A nanobody against the chemotaxis protein CheW

The surface covered by this nanobody was built mostly from beta strands, with a few loop residues and a little helix, and it mixed hydrophobic side chains with charged ones. It belonged to our target, the purine-binding chemotaxis protein CheW from Rhodobacterales. Every structure and every binding outcome here was computed, and none was measured.

The target sequence: MWQPWPAGRLPNGLNGNRQHKGMRMTKASRQSSSYEMVLIFRLSGEAFAISVSRVHEILDPIPVTEVPNATAFAPALVNVRGAIVPLIDIRQRLRMQPERPSNSTRLVVLELPVAGIPTRLAIMTDAVEEVAETDISALEPIPDLGSRWPEQYVSGVIRHGSDLAIFLDTENLFCPDPERAA

The starting nanobody: QVQLVESGGGLVQAGGSLRLSCAASRRYLSLLAVAWFRQAPGKEREFVAKISSSGGSTTYGDSVKGRFTISRDKGKNTVYLQMDSLKPEDTAVYYCAAGFSDSGLEYPGGPRYWGQGTQVTVSS

Predicted starting complex, target first:
């Protein structure tokens, strides 16, 4: 299952904030604010992480309304207490197979900008395991061997018990046009 | 580390009221379903009440129905247990507990996180 290592670049998104010349004094204050609470969840036995700041709500599974002629990325809608929220299938972007629901299945409602617009959307996870504090400025790089997940959707790796959790790039992962997410 | 912190415990006379609070060090409690348990000396930990993460669903143990009310503040980051019409039998250490679903939270093995507990003593 953890056979191929992701190929390609390291989690370079954190390096981009070094391009500012003449502003080295502000760099230190950014480092002091890099700790984030992350939500750790499972998809097909693999551990993933997203920032808690992007999480609006965690629910037990609720009825899903499939959308006729929908893309595989956004196949359905859910009604979260009257708000109609798209259910996004991130497994396809992560090269993963669907899983059947279980007693551990959780609906995670996110709130994040999509094309600059604050948007509420949902994903179905196999389990939600933990909220933990982590230093996102010190994410470990993904090994260069093999490509398990597309590089544009992954920011790095964090420790989770004896496992590693893959820290997702939510901006790219939830972009409707995958060519623009590159 | 995730830590739940209870407050509001103390000594109160029978028939009186007391309000317990449960909070976390960071603003993640709003994502969690919360339960209160209590444990009297020599007894097993007993479920008291639970509330969903949204605050829309509550469940009570039979021994406290009608006397205790569980609630969340508007921001959902603090959970309260209002205890009215207190009896000496309510004397116990009260524990805040939490998990990612309120399903099964009424069982001691269900919660993911536990507080250290706060003592409530009801004198006759």
């Amino acid at each position: 299952m953890w056979q191929p290592w992701p190929a390609g670049r390291l989690p370079n998104g954190l390096n981009g904030n070094r391009q500012h010349k003449g502003m080295r004094m502000t760099k230190a204050s950014r480092q002091s604010s890099s700790y984030e609470m992350v939500l750790i969840f499972r998809l097909s036995g693999e551990a993933f992480a997203i920032s808690v700041s992007r999480v609006h709500e965690i629910l037990d599974p609720i009825p899903v309304t499939e959308v006729p002629n929908a893309t595989a990325f956004a196949p359905a809608l859910v009604n979260v207490r009257g708000a109609i929220v798209p259910l996004i299938d991130i497994r396809q972007r992560l090269r993963m197979q669907p899983e059947r629901p279980s007693n551990s299945t959780r609906l995670v409602v996110l709130e994040l900008p999509v094309a600059g617009i604050p948007t509420r959307l949902a994903i179905m996870t196999d389990a939600v395991e933990e909220v933990a504090e982590t230093d996102i400025s010190a994410l470990e790089p993904i090994p260069d061997l093999g490509s398990r997940w597309p590089e544009q959707y992954v920011s790095g790796v964090i420790r989770h018990g004896s496992d590693l959790a893959i820290f997702l790039d939510t901006e790219n992962l939830f972009c409707p046009d995958p060519e623009r997410a590159a | 580390q995730v830590q739940l912190v209870e407050s509001g415990g103390g000594l109160v006379q029978a028939g009186g009221s007391l309000r317990l609070s449960c909070a976390a060090s960071r603003r993640y409690l709003s994502l969690l379903a919360v339960a209160w348990f209590r444990q009297a000396p020599g007894k097993e930990r007993e479920f008291v009440a639970k509330i969903s993460s949204s605050g829309g669903s509550t469940t009570y143990g039979d021994s406290v129905k009608g006397r205790f009310t569980i609630s969340r503040d508007k921001g959902k980051n603090t959970v309260y247990l209002q205890m009215d019409s207190l009896k000496p039998e309510d004397t116990a250490v009260y524990y805040c507990a939490a998990g990612f679903s309120d399903s099964g939270l009424e069982y001691p093995g269900g919660p993911r996180y536990w507080g250290q507990g706060t003592q409530v003593t009801v004198s006759s």

Residues are numbered sequentially along each chain, without an antibody numbering scheme. In the starting model, the binder's CDR1 lay against target Met37, Val52, Val55, Ile58 and Val131. Its CDR3 covered the target strand from Val128 to Val131 and reached Asp60 and Arg106. Each candidate was made from the best design so far, which I call the template, and compared with it.

1. We began with A33P in CDR1, where the binder's alanine had no steady contact with the target. The candidate was predicted to rank far below the template as a binder, and we kept the starting design. It could not be placed on the target with confidence. Proline restricts the backbone and may have disturbed this version of the loop, but the contacts offered no explanation.

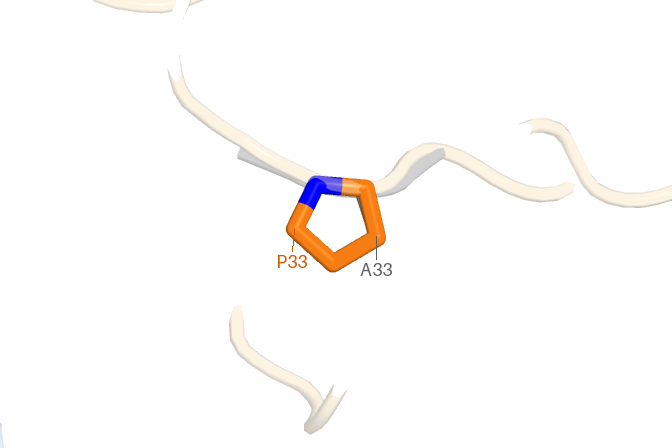
A33P laid onto the earlier design's pose, with no target residue near enough to draw; close-ups show the old side chain in gray, the new one in orange and target residues in blue. Throughout, dashed lines are the polar contacts of just the one model drawn; some don't hold up in repeat predictions, and the text doesn't count them.

2. Next came L31I, S54H and Y107D, one replacement in each CDR. The binder's Leu31 had rested on target Val52, Val55 and Ile58, its Ser54 had grazed Glu57 and Arg81, and its Tyr107 had no steady partner. Predicted binding was better than the template's, and all three were carried forward. Ile31 kept the two valines, His54 lay against Arg81, and Asp107 remained without a steady contact. The binder's framework Lys76 also no longer sat close to Arg81. Better packing and less repulsion between positive charges may have helped, though no single replacement could be credited.

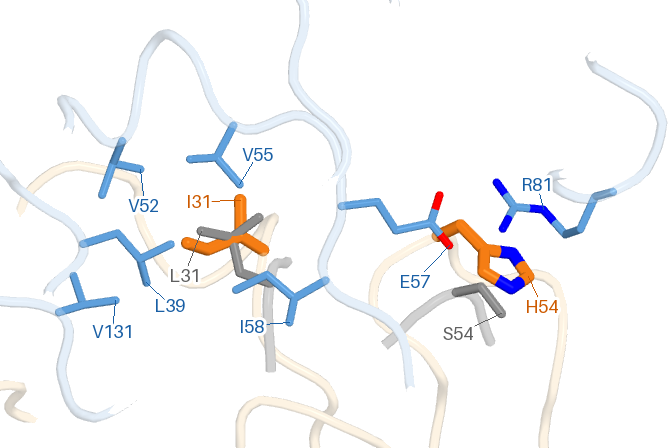
L31I and S54H, with target Val52, Val55, Glu57, Ile58 and Arg81 among the residues drawn.

3. Y113V changed a CDR3 tyrosine that had hydrogen-bonded to the backbone of target Val131. The variant lost a great deal of predicted affinity and was set aside. No reliable binding position emerged. Valine is short and has no polar group on its side chain, so it presumably could not stand in for the tyrosine.

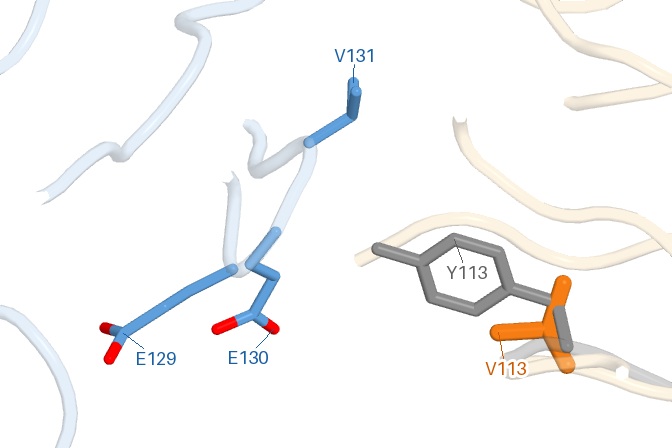
Y113V laid onto the earlier design's pose, beside target Glu129, Glu130 and Val131.

4. F100L altered a CDR3 phenylalanine that had spread across target Leu39, Ile58 and the stretch from Val128 to Val131. The replacement was predicted to be highly detrimental to binding, and Phe100 stayed. Leucine still touched Ile58, Val128, Glu129 and Glu130, but missed Leu39 and Val131. Hydrophobicity alone was apparently not enough, and a broad, flat ring probably filled this site better.

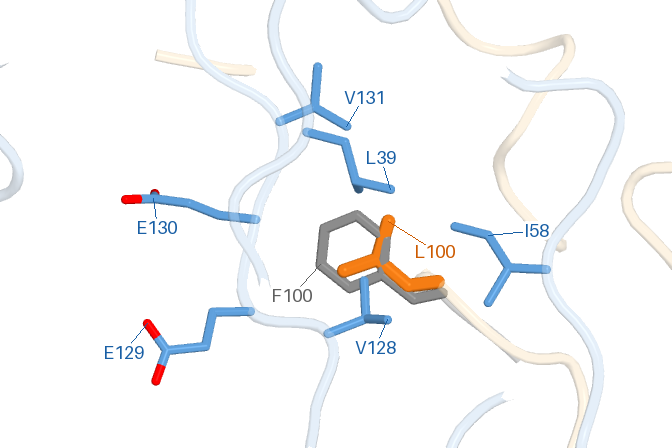
F100L with the old binder laid onto the new pose, showing target Leu39, Ile58 and Val128 to Val131.

5. Y113F removed only the hydroxyl from the binder tyrosine that had bonded to the backbone of target Val131. With it, the binder likely ranked far below the template, which was retained. The phenylalanine merely brushed Val131, and the binder's Phe100 lost touch with Leu39. Since the ring was preserved, this pointed to the hydroxyl and its hydrogen bond as an important anchor.

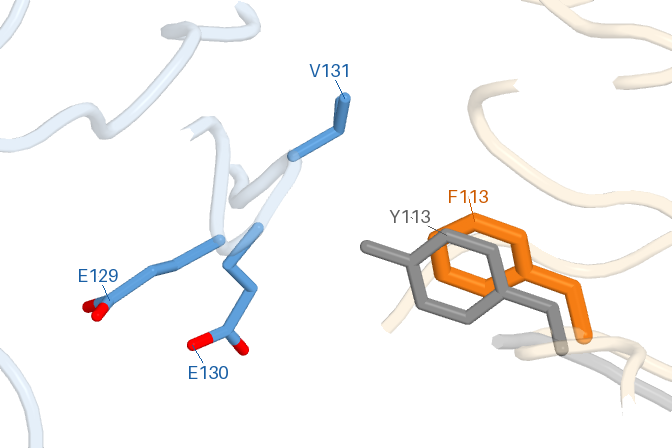
Y113F beside target Glu129, Glu130 and Val131.

6. I31W put tryptophan in place of the CDR1 isoleucine that had sat on target Val52 and Val55. Modelled binding was much worse than the template's, and we kept Ile31. Tryptophan held both valines and added Ile58 and Val131. Elsewhere, however, the binder lost Arg26's salt bridge to Glu133, His54's contact with Arg81 and Phe100's contact with Ile58. The bulky ring probably won its own contacts by pushing the rest of the interface out of place.

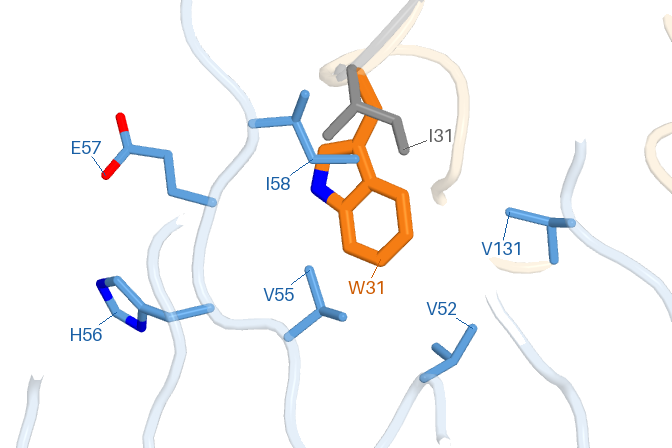
I31W with the old binder laid onto the new pose, showing target Val52, Val55, Ile58 and Val131.

7. H54W enlarged the CDR2 ring that had leaned on target Arg81. The variant roughly kept its predicted affinity, so the template stood. Tryptophan also lay against Arg81, and the binder's Tyr113 gained packing and a hydrogen bond with Glu130, to no clear benefit. Flat rings often pair well with arginine, and this position seemed to have room for either size.

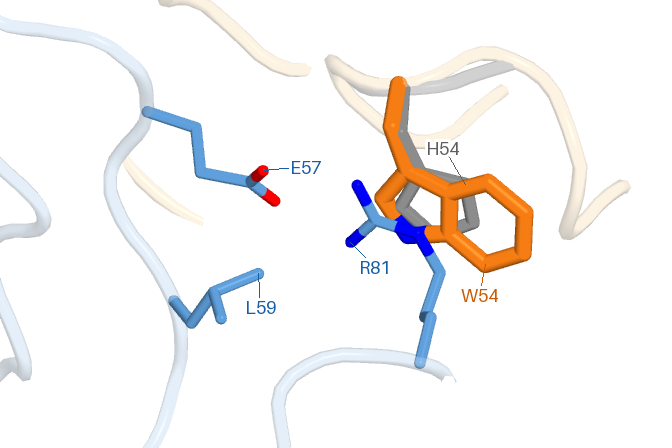
H54W with the old binder laid onto the new pose, near target Glu57, Leu59 and Arg81.

8. A33P was then tried on the template carrying Ile31, His54 and Asp107, where the binder's Ala33 again had no steady partner. The replacement was predicted to be beneficial, and this candidate became the template. Proline made no steady contact either, but the backbone of binder Phe100 gained a hydrogen bond to target Arg106 while that residue lost Leu39. The effect was presumably indirect, through loop shape. The contacts did not explain the contrast with candidate 1, but the same replacement had fared oppositely in two backgrounds.

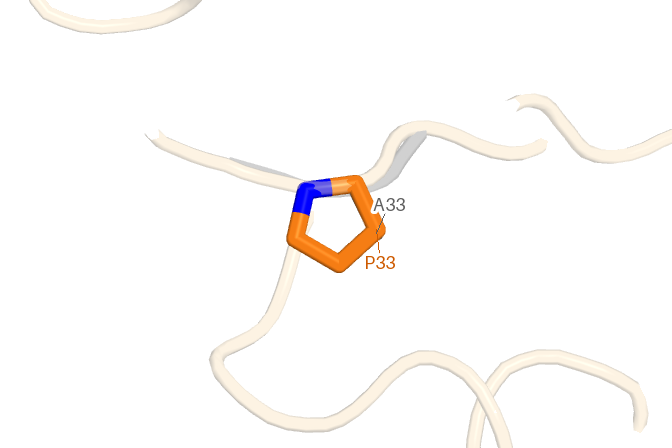
A33P, with no target residue close enough to be drawn.

9. R26K and L32I in CDR1 came together with F100Y in CDR3. The binder's Arg26 had touched target Met37 and formed a salt bridge with Glu133, and its Leu32 had skimmed Ile58. Phe100 had covered Ile58 and Val128 to Val131, with its backbone bonded to Arg106. The candidate likely ranked far below the template and was dropped. Lys26 kept Met37 without the salt bridge, and Ile32 still skimmed Ile58. Tyr100 kept the old contacts and added a hydrogen bond to the Val131 backbone. The binder also gained a backbone hydrogen bond from Ile31 to Ile58, and contacts from Ser53 and His54 to Glu57. These gains left the decline unexplained, and no one replacement could be blamed.

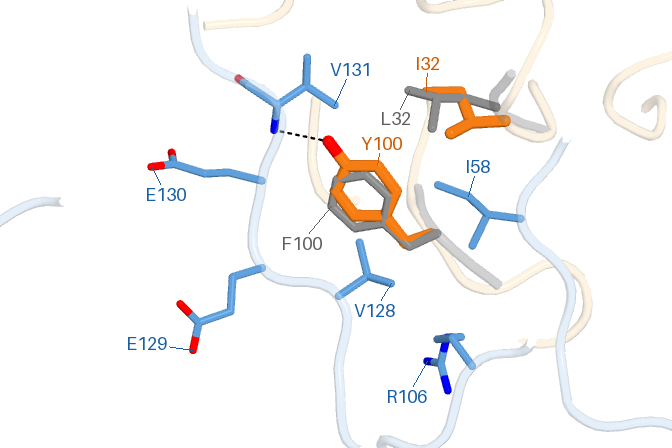
F100Y and L32I with the old binder laid onto the new pose, showing target Ile58, Arg106 and Val128 to Val131.

10. R26S, on its own, shortened the binder arginine that had touched target Met37 and paired with Glu133. Predicted binding was on par with the template's, and Arg26 was kept. Serine still reached Met37, but the salt bridge was gone. That charge pair therefore seemed to contribute little, and its loss alone probably did not account for candidates 6 and 9.

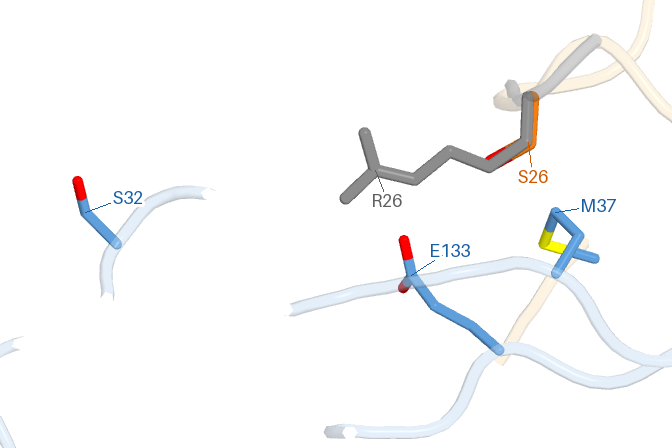
R26S near target Ser32, Met37 and Glu133.

11. This candidate combined Y28E and L32I in CDR1 with Y113I in CDR3. The binder's Tyr28 had lain on target Met37 and Val131, Leu32 had skimmed Ile58, and Tyr113 had both touched Val131 and bonded to its backbone. The variant lost predicted affinity and was not adopted. It docked differently, with Glu28 on target Pro143, Ile32 on Pro143, Leu145 and Leu164, and Ile113 on Leu145. Removing both tyrosines from around Val131 may have released the original site, though their roles were not separated.

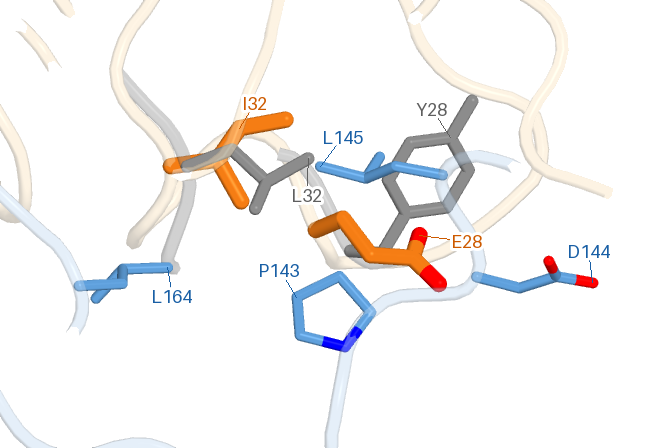
Y28E and L32I with the old binder laid onto the new pose, showing target Pro143, Asp144, Leu145 and Leu164.

12. S101V replaced a CDR3 serine that had hydrogen-bonded to target Asp60. This was predicted to benefit binding, and Val101 joined the template. Valine nestled against Ile58, Leu59, Asp60 and Arg106, while the binder's Phe100 gave up its bond to Arg106 and its contact with Val131. A small hydrophobic side chain apparently gained more from covering this patch than serine had from a hydrogen bond that water could also supply.

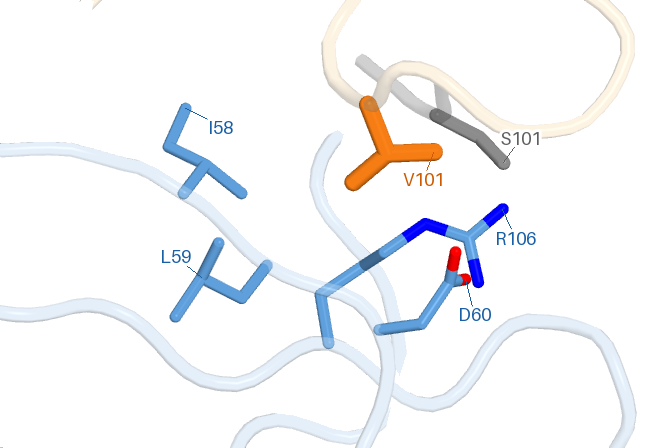
S101V among target Ile58, Leu59, Asp60 and Arg106.

13. S53H and H54Y in CDR2 were joined by V101K in CDR3. The binder's Ser53 had grazed target Glu57, His54 had rested on Arg81, and Val101 had covered Ile58, Leu59, Asp60 and Arg106. The candidate was predicted to rank far below the template, which stayed. The model gave it no dependable placement. A long, charged lysine beside Arg106 and the hydrophobic residues was a plausible cause, but the CDR2 replacements could also have contributed.

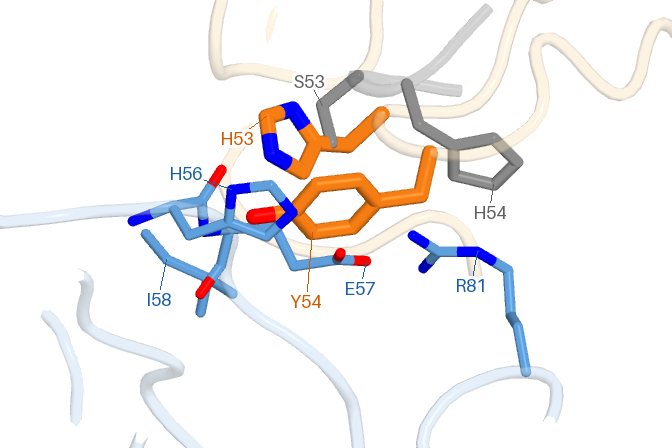
H54Y and S53H laid onto the earlier design's pose, near target His56, Glu57, Ile58 and Arg81.

14. I31L, P33A and H54S restored three starting residues. The binder's Ile31 had touched target Val52 and Val55, Pro33 had no steady partner, and His54 had lain on Arg81. Expected binding was worse than the template's, so the reversions were discarded. Leu31 held both valines, Ala33 had no steady contact, and Ser54 only grazed Glu57 and Arg81, although Phe100 regained Val131. The three template residues evidently helped as a group, perhaps partly through the ring on Arg81.

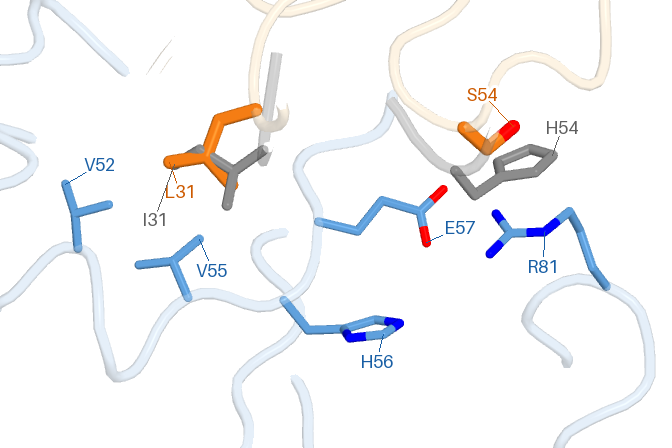
I31L and H54S, with target Val52, Val55, His56, Glu57 and Arg81.

15. S53G in CDR2 was combined with F100Y and S103F in CDR3. The binder's Ser53 had grazed target Glu57, Phe100 had covered Ile58 and Val128 to Glu130, and Ser103 had hydrogen-bonded to Asp60. The variant lost much of its predicted affinity and was left behind. Its position on the target was uncertain. Phenylalanine at 103 could not have supplied serine's hydrogen bond, and Tyr100 had also appeared in candidate 9, but neither was tested alone.

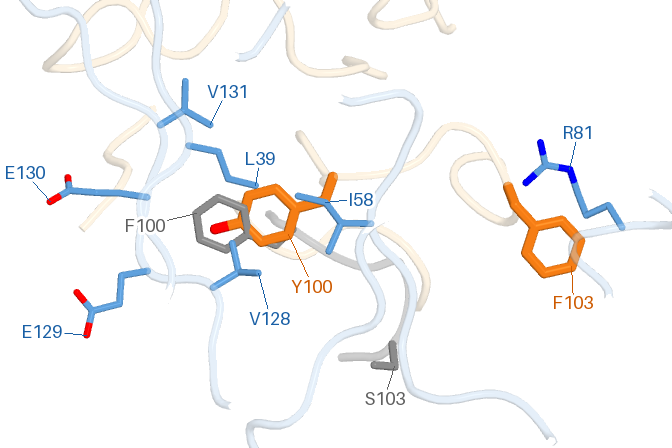
F100Y and S103F, with target Leu39, Ile58, Arg81 and Val128 to Val131.

16. I31Y placed tyrosine where the binder's isoleucine had met target Val52 and Val55. The replacement was likely very detrimental to binding, and Ile31 remained. The binder shifted, Tyr31 held only Val55, and Arg26 came away from Met37. As with tryptophan, an aromatic ring seemed too large for this spot.

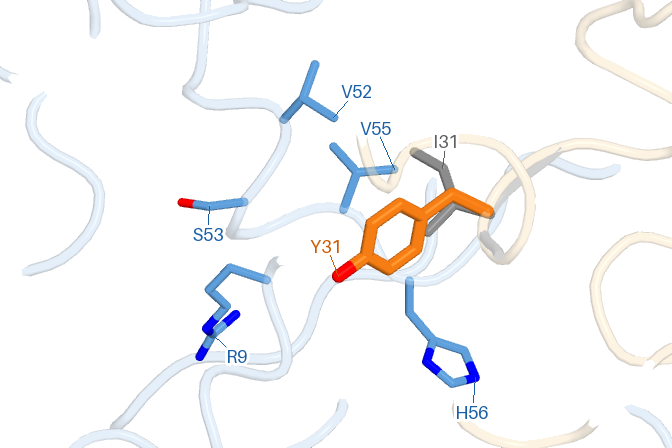
I31Y with the old binder laid onto the new pose, showing target Val52, Val55 and His56.

The best design overall was candidate 12, carrying L31I, A33P, S54H, S101V and Y107D. It was predicted to bind far better than the starting nanobody, and its interface was modelled with confidence.

Its sequence: QVQLVESGGGLVQAGGSLRLSCAASRRYLSILPVAWFRQAPGKEREFVAKISSHGGSTTYGDSVKGRFTISRDKGKNTVYLQMDSLKPEDTAVYYCAAGFVDSGLEDPGGPRYWGQGTQVTVSS

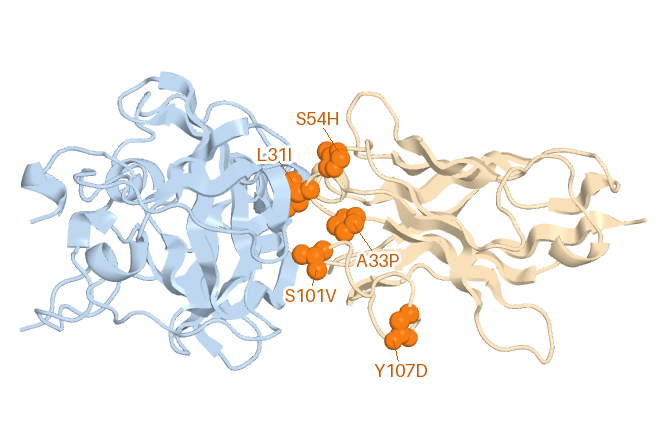
The whole final complex, with the target in pale blue, the binder in pale orange and the side chains that differ from the start as orange spheres.

So what did this target want? The predictions favored phenylalanine at binder position 100, over target Ile58 and Val128 to Glu130, and tyrosine at 113, bonded to the Val131 backbone. They favored a small hydrophobic residue at 101, against target Ile58, Leu59, Asp60 and Arg106, and a compact aliphatic one at 31, on Val52 and Val55. At 54, histidine and tryptophan served about equally against Arg81. Proline at 33 helped only after the replacements at 31, 54 and 107.

The final model also had binder Tyr28 on target Met37 and Val131, Ser103 bonded to Asp60, and Arg112 paired with Glu130, though none was varied alone. The salt bridge from binder Arg26 appeared dispensable. The predictions argued against large rings at 31, leucine at 100 and losing the hydroxyl at 113, and against trusting a replacement simply because it added contacts.